# Editing a minibinder against glycine cleavage system H protein

The target, glycine cleavage system H protein from Mycoplasmopsis: MKKLIGKFTLEYLDDKYEYVLRLTPDAQDELISIKELKILVKENSVYSTDELFMIIHTAKEEKEFKMPIKASIIKINNSILAKPSLISSVYDDENWIATLKDINKEEYDKLDEFAMWDRYQSLIS

The starting minibinder, 93 residues long: SEEAERRSARKVARRVRALREAGAPPALLELEADGRTFAALLLRNGNVVVVSEDLNAYRLNEGNEIVVAVPIPSRGEMRQFLAFLRDIAKAQQ

In silico complex, binder last:
Amino acid sequence: MKKLIGKFTLEYLDDKYEYVLRLTPDAQDELISIKELKILVKENSVYSTDELFMIIHTAKEEKEFKMPIKASIIKINNSILAKPSLISSVYDDENWIATLKDINKEEYDKLDEFAMWDRYQSLIS
Amino acid sequence: SEEAERRSARKVARRVRALREAGAPPALLELEADGRTFAALLLRNGNVVVVSEDLNAYRLNEGNEIVVAVPIPSRGEMRQFLAFLRDIAKAQQ
């Protein structure tokens, strides 16, 4: 299950005890013609809410992304560093930004569900 | 209007069924009706899913009745739902 937080979703992976950070579909759709993507945070480090962690240059503008929640960085997706367009992929195994830990569980549990697929299940039945 | 779009969605669903009866393979098709663009897929269960460019989606039964109608909140969500429908179409081939 994915939770909505700002321009991101957070998915808790129960089998790994970690969270996956991704852009929402709408945030992905706003990224037109990505030229460069920079990750400003390091693995095995802790960052607070609102710390700048990513900058994306598109053809016409620079977009800054800030940490949506206090967390420790486990892994950064090397594939999007090599090919930035993958951040806007529809496939979850391509579009992830980072895996995180040490998120306050009470804060996570209060987040709204990102229940896109629940809305569409009746369409494919 | 919403009623006009629903009429166009029914036209699209009939065309998808006709193409499949004529031997077209399973695919998410892009079709125009009444000046509007739709994406549509005939499911194995006999229902048709139709997605309008105006961010609405419909399920039509074998009698060509709209039995589900839902808005799509954004273009980003529409893009992901269309990709999902393409994967379903590939699985049906």

The site on the target brings together P25, D26, Q28 and D29, the stretch from S88 to Y91, and the C-terminal end from F114 to S125. The binder faces it with its second helix, several strands and their loops. All structures and binding outcomes here are computed, with no experiment behind them.

Each mutant is built on and compared with the template, meaning the best design so far. Edited residues are always the binder's.

## The binder's strands and second helix

Is the target predicted to be bound less tightly after Y58I, S74G and R75H? Loop residue S74 hydrogen-bonds to target D26, while Y58 on a strand and R75 on the helix only graze target L123 and D29, respectively.

Result: Yes, far less tightly, by prediction, and the template stays. The mutant has no reliable placement on the target. Glycine lacks the hydroxyl that could bond to D26, a plausible cost, but the three edits cannot be separated.

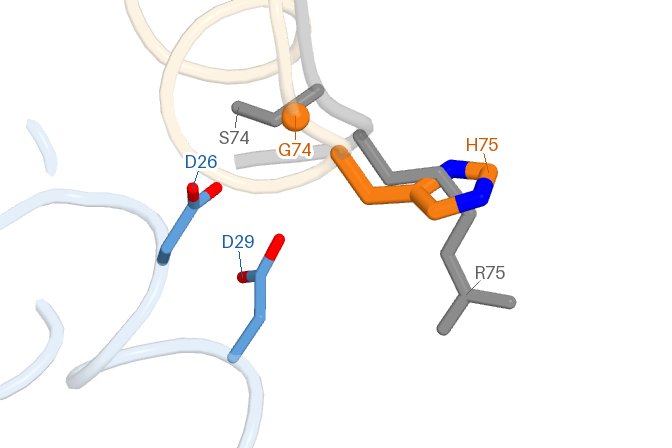
Binder edits R75H and S74G beside target D26 and D29, with old side chains gray, new ones orange and target residues blue. In every panel, a dashed line is a polar contact in that particular model; the text goes by what most predictions agree on, which may be fewer bonds.

V49K, Y58E and F84N: keep or toss, going by predicted binding? Strand residues V49 and Y58 lie at the fringe of target L123, and helix residue F84 rests against target W117 and I124.

Result: Toss; predicted binding worsens sharply, and no dependable complex emerges. Two new charges on the strands and a short polar side chain on the helix may together suit this hydrophobic patch poorly, or unsettle the binder's fold.

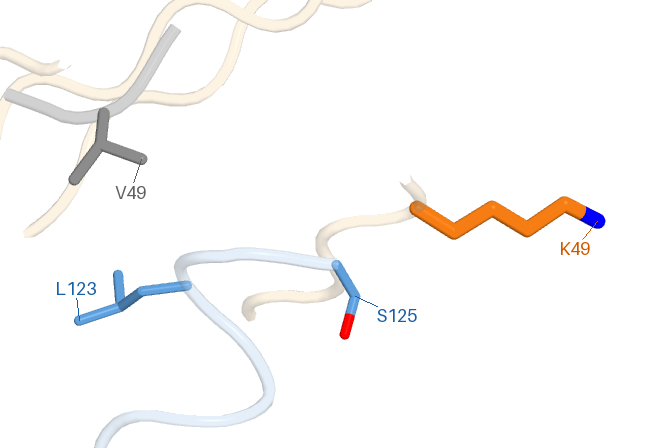
V49K near target L123 and S125, with the mutant laid onto the template's pose.

Does the R59H, Q80M, F81D mutant represent an improvement in predicted binding? R59 hydrogen-bonds to the target backbone at S122 and S125 and leans on L123 and S125. Q80 bonds to target Q28 amid P25, V90 and M116, and F81 nestles against target Y120, L123 and I124.

Result: No, a large predicted regression, with the binding position left uncertain. F81D is a natural suspect because it puts a carboxylate among hydrophobic side chains, though the other edits also disturb hydrogen bonds.

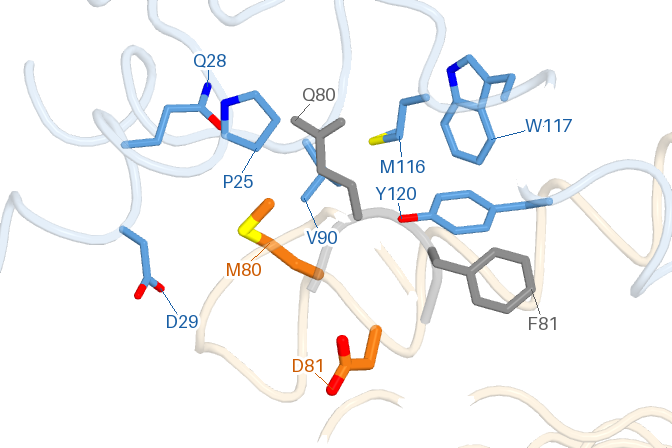
Q80M and F81D, laid onto the template's pose, with target P25, Q28, D29, V90, M116, W117 and Y120.

What happens to modelled binding in the G63E mutant? G63 sits in a loop with no consistent contact with the target.

Result: Predicted binding stays put, and the edit is not kept. The glutamate makes no lasting contact either, which probably explains the indifference. Elsewhere, binder R79 picks up a hydrogen bond to the backbone of target P25, to no evident benefit.

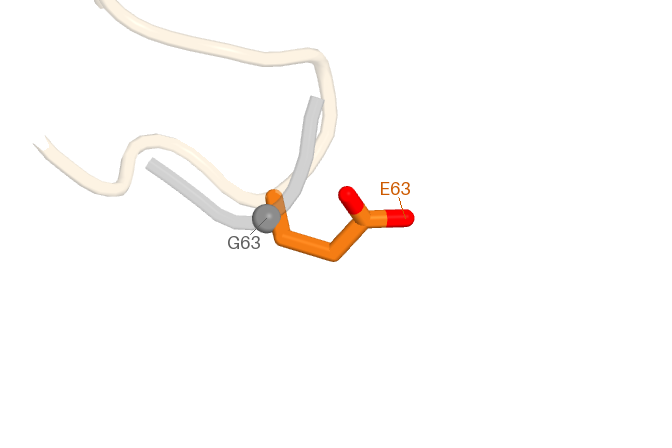
G63E, with no target residue close enough to be drawn.

If Y58F is introduced alone, does computed binding go down? This strand tyrosine just brushes target L123.

Result: No, it holds steady in the prediction, and the template is unchanged. Phenylalanine brushes L123 in the same way, so the hydroxyl appears dispensable. Whether the ring matters remains open, since Y58I and Y58E came with other edits.

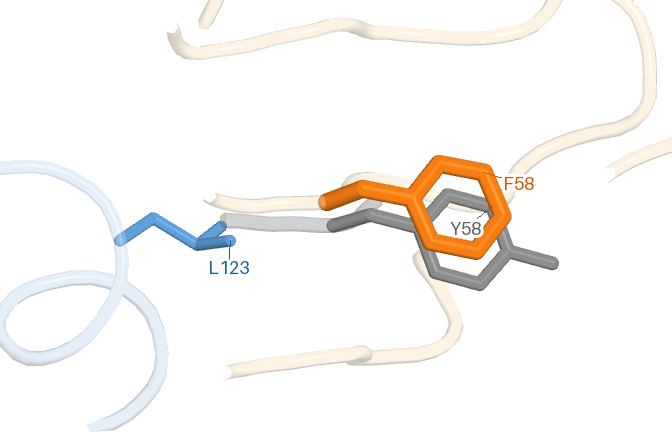
Y58F beside target L123.

Is the target expected to be bound less tightly after A57V, E77Q and F81W? Strand residue A57 touches target L123, and F81 meets target Y120, L123 and I124. E77 lies against target P25 and M116, forms a salt bridge with R119 and hydrogen-bonds to Y120.

Result: Yes, the prediction is for much weaker binding, without a trustworthy pose. Valine and tryptophan both add bulk next to L123 and may crowd it. E77Q also removes a charge, but its share is unknown.

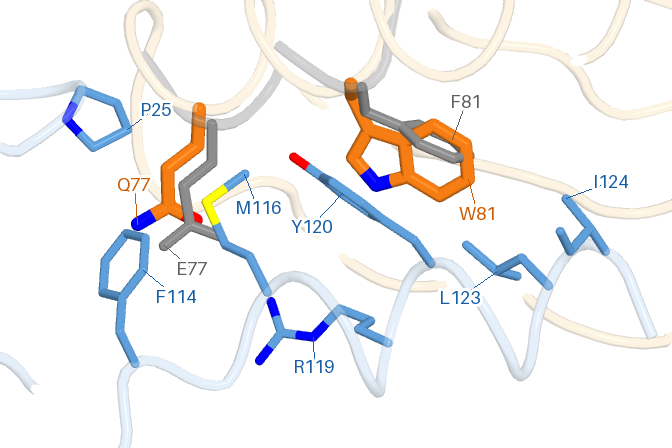
E77Q and F81W with target P25, F114, M116, R119, Y120, L123 and I124.

E53D, Q80D and D87E: keep or toss? Loop residue E53 has no regular partner on the target, and D87 on the helix skims target Y91. Q80 bonds to target Q28 and fits against P25, V90 and M116.

Result: Toss; predicted binding worsens, and the mutant cannot be placed with confidence. Aspartate at 80 may be too short to reach Q28, and its charge may be unwelcome in a largely nonpolar recess.

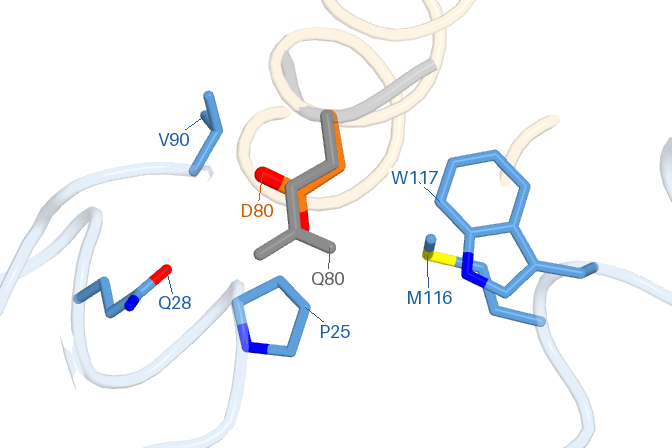
Q80D, laid onto the template's pose, with target P25, Q28, V90, M116 and W117.

## Around target W117 and Y120, and the outlying positions

Does the F84K mutant represent an improvement in modelled binding? The helix phenylalanine lies against target W117 and I124.

Result: Yes, a predicted improvement, and it becomes the template. K84 keeps the contact with W117 but lets go of I124. Binder V70 now reaches target R119 and Y120, and binder Q80 reaches W117, while binder R59 stops leaning on target S125. Lysine's long hydrocarbon stem can lie along a tryptophan ring with its charged tip exposed, which may let the neighbors settle closer. The asparagine tried earlier has no such stem.

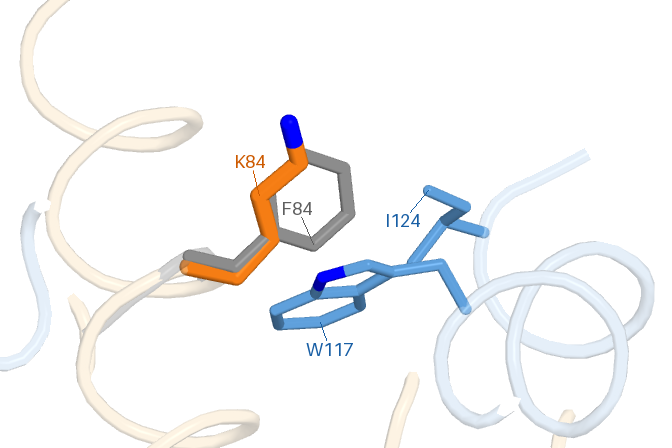
F84K beside target W117 and I124.

What happens to computed binding with A27V, A39Q and P73A? Neither alanine has a stable contact with the target. P73, in the loop before the second helix, touches target R119.

Result: Predicted binding goes up, and all three edits join the template. V27 and Q39 remain out of contact, but the backbone of A73 hydrogen-bonds to target Y120. Binder E77 gains packing on Y120, F81 on target W117 and R59 on target S125, while binder V70 loses target R119 and D87 loses its packing on target Y91. Removing proline frees a backbone NH and may help the loop adjust, though P73A is not tested alone.

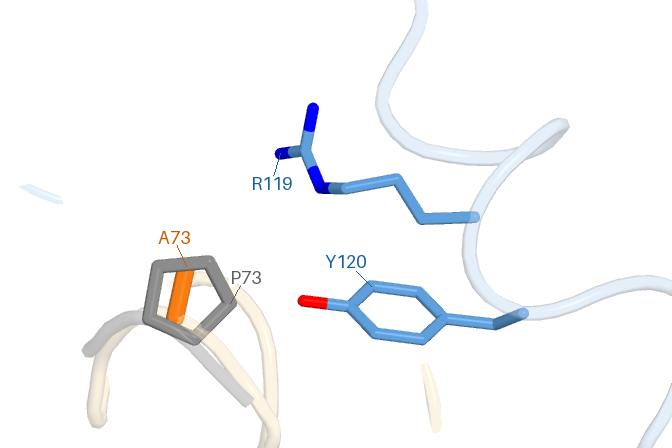
P73A beside target R119 and Y120.

If I66V is introduced, is binding expected to go down? I66 is a loop residue that does not regularly meet the target.

Result: No, predicted binding holds steady, and the template keeps isoleucine. Valine also stays clear of the target, so the missing methyl group probably matters little.

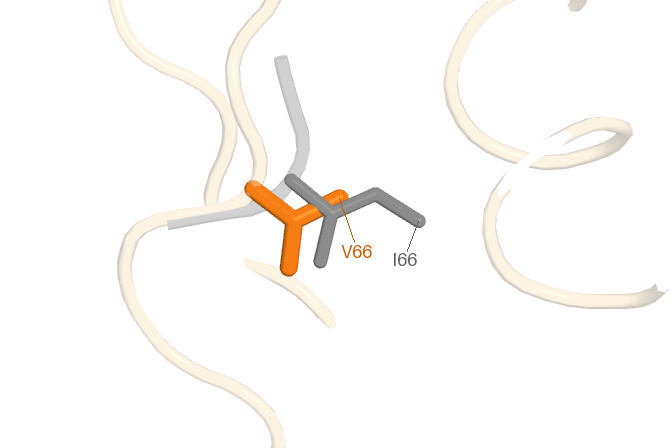
I66V, with no target residue near enough to be shown.

Is the target predicted to be bound less tightly after Q92M? Q92 lies at the far end of the second helix, without a lasting target contact.

Result: No, about equally tightly, as modelled, so the template stands. Methionine finds no partner either. Binder R59 loses its packing on target S125 with no clear penalty, suggesting that this contact is minor.

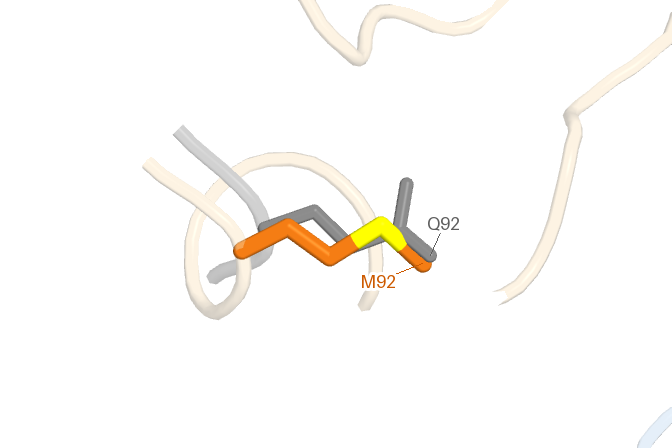
Q92M, with no target residue within drawing range.

R75N, G76K, E77R and R79L: keep or toss? All sit near the start of the second helix. In this template R75 forms a salt bridge with target D29, and G76 skirts target P25, D26 and D29. E77 pairs with target R119, bonds to Y120 and packs against P25, M116 and Y120. R79 bonds to target Q28 and the S88 backbone and rests on V90.

Result: Toss; predicted binding falls steeply, with no credible pose. Likely costs include an arginine facing target R119, a long lysine where there was no side chain, and a leucine unable to make R79's hydrogen bonds.

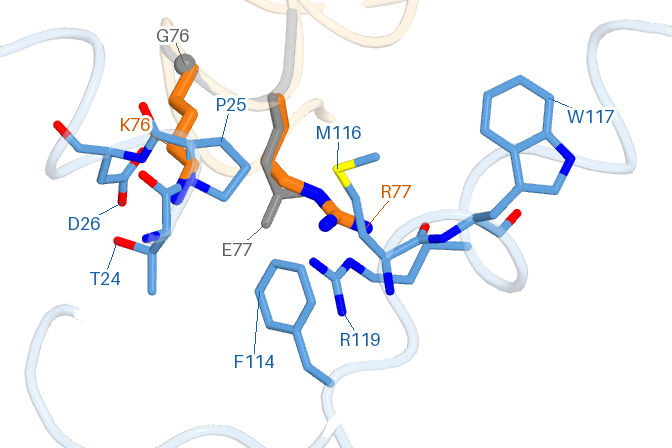
E77R and G76K, laid onto the template's pose, with target T24, P25, D26, F114, M116, W117 and R119.

## Around target L123, I124 and Y91

Does the A33V, R59S, M78L, Q92M mutant represent an improvement in computed binding? Only R59 regularly touches the target, bonding to the backbone of S122 and S125 and lying against L123 and S125.

Result: Yes, a predicted improvement, and all four edits are carried forward. S59 retains only the contact with L123, and the other three stay off the target. Binder N47 loses its bond to the S125 backbone, while binder K84 gains target I124. Hydrogen bonds to the target's tail thus seem expendable, but the contacts do not explain the gain. Q92M was neutral alone, and A33V or M78L might act through the binder's own packing.

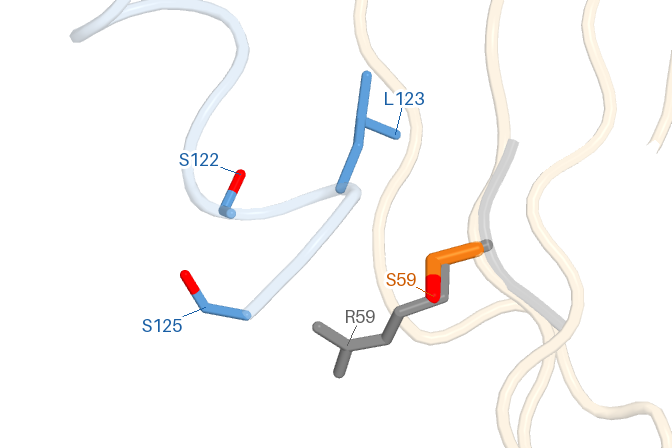
R59S beside target S122, L123 and S125.

What happens to modelled binding with L43I, A57I, P71M and D87L? On the strands, L43 meets target I124, A57 meets target L123, and P71 grazes target Y120. D87 now both packs against target Y91 and hydrogen-bonds to it.

Result: Predicted binding goes down a long way, the pose is uncertain, and the edits are dropped. Isoleucine branches close to the backbone and may fit badly against L123 and I124, while leucine cannot keep the bond to Y91. Any of the four edits could contribute.

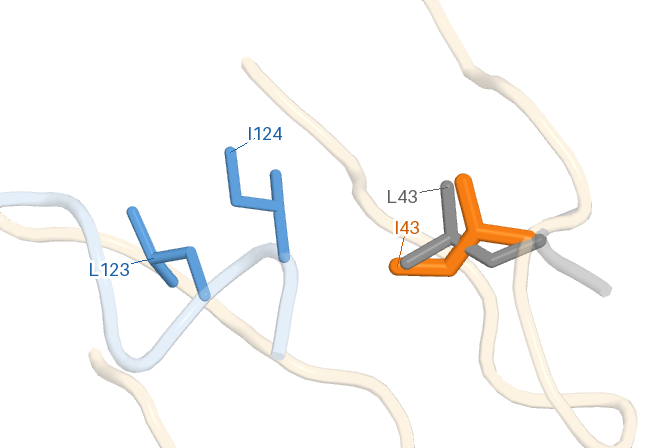
L43I near target L123 and I124, with the mutant laid onto the template's pose.

If I72V, R75K and D87E are introduced, does computed binding go down? Loop residue I72 rests on target Y120, R75 now only skims target D29, and D87 bonds to and lies against target Y91.

Result: Yes, it is predicted to drop sharply, and the template stays. Yet V72 still meets Y120, E87 keeps both interactions with Y91, and K75 skims target D26 instead. Binder G76 and R79 even gain hydrogen bonds to target D26 and P25, respectively, although binder K84 loses target I124. These contacts do not account for so large a fall.

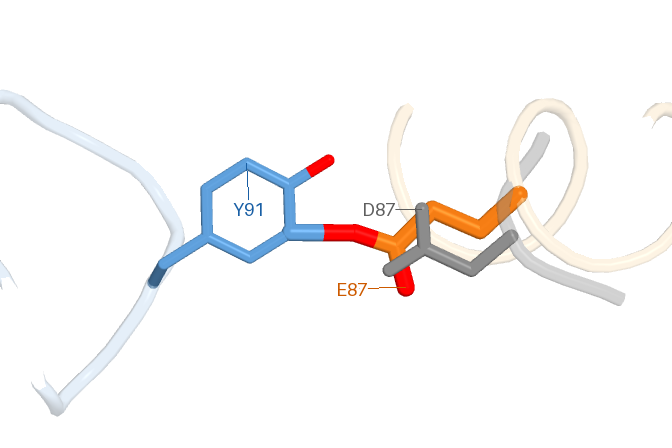
D87E beside target Y91.

## The helix face toward target P25 and M116

Is the target expected to be bound less tightly after A73G, E77M and Q80H? The A73 backbone bonds to target Y120. E77 has its salt bridge to target R119, bonds to Y120 and packs against M116 and Y120. Q80 bonds to target Q28 amid P25, V90 and M116.

Result: No, more tightly, by prediction, making this the new template. G73 only grazes R119 and Y120. M77 gives up the polar interactions but keeps the packing on M116 and Y120, while H80 keeps all of glutamine's partners and adds target W117. Methionine plausibly suits its nonpolar neighbors, and histidine offers a flat ring that can still hydrogen-bond. The credit belongs to the set, but the salt bridge is evidently not essential.

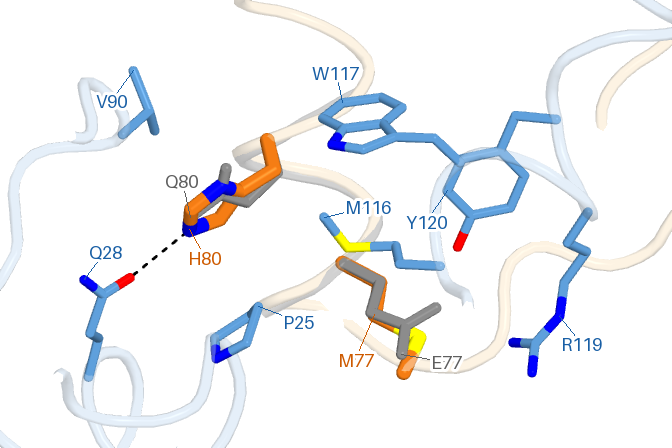
Q80H and E77M with target P25, Q28, V90, M116, W117, R119 and Y120.

L43R, G76A, F81K and I88A: keep or toss? Binder L43 and I88 both press on target I124, and G76 skirts target P25, D26 and D29. F81 contacts target W117, Y120, L123 and I124.

Result: Toss; predicted binding worsens greatly, and no reliable complex forms in the model. Two positive charges and a shortened side chain around I124 probably dismantle the hydrophobic center. Even alanine's methyl group at 76 may add crowding.

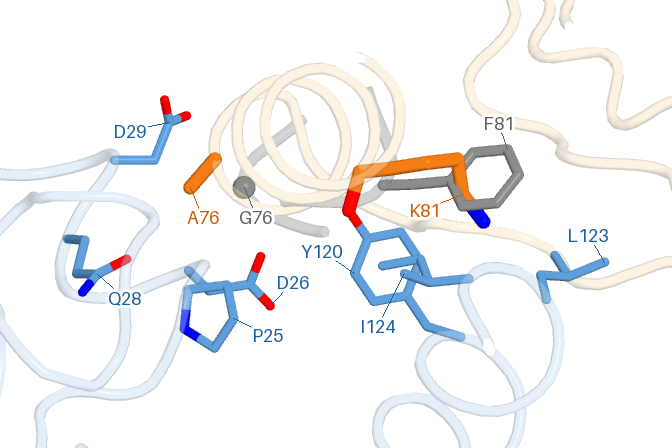
F81K and G76A with target P25, D26, Q28, D29, Y120, L123 and I124.

## What this target wants

The best design is the template produced by A73G, E77M and Q80H. Relative to the start it carries A27V, A33V, A39Q, R59S, P73G, E77M, M78L, Q80H, F84K and Q92M. It has a confidently modelled interface and is predicted to bind far better.

Its sequence: SEEAERRSARKVARRVRALREAGAPPVLLELEVDGRTFQALLLRNGNVVVVSEDLNAYSLNEGNEIVVAVPIGSRGMLRHFLAKLRDIAKAMQ

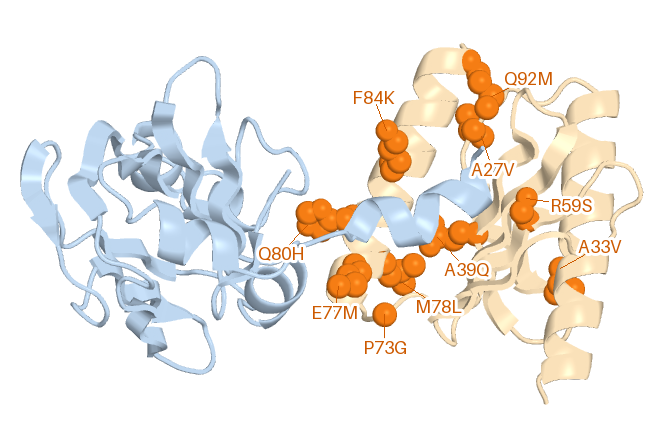
The whole final complex, with the target pale blue, the binder pale orange and side chains that differ from the start as orange spheres.

The predictions favor a close hydrophobic fit over target W117, Y120, L123 and I124. Binder F81 touches all four. Around it, L43 and I88 cover I124, I72 covers Y120, and V68, V70 and the small A57 and S59 meet L123.

Along the binder's helix, they favor methionine at 77 against target M116 and Y120, histidine at 80 to fill the recess and bond to target Q28, and lysine at 84 along target W117. Of these, only the lysine's benefit is shown in isolation. The favored rim is polar, with binder S74 bonding to target D26, R79 to target Q28 and S88, and D87 to target Y91. Hydrogen bonds to target S125 and the salt bridge to target R119 appear optional.

The predictions argue against charge at binder positions 43 and 81, extra bulk at 57, 76 and 81, aspartate at 80, arginine at 77, and stripping the rim of its hydrogen bonds. These warnings all come from combined edits, so they mark likely risks rather than isolated causes.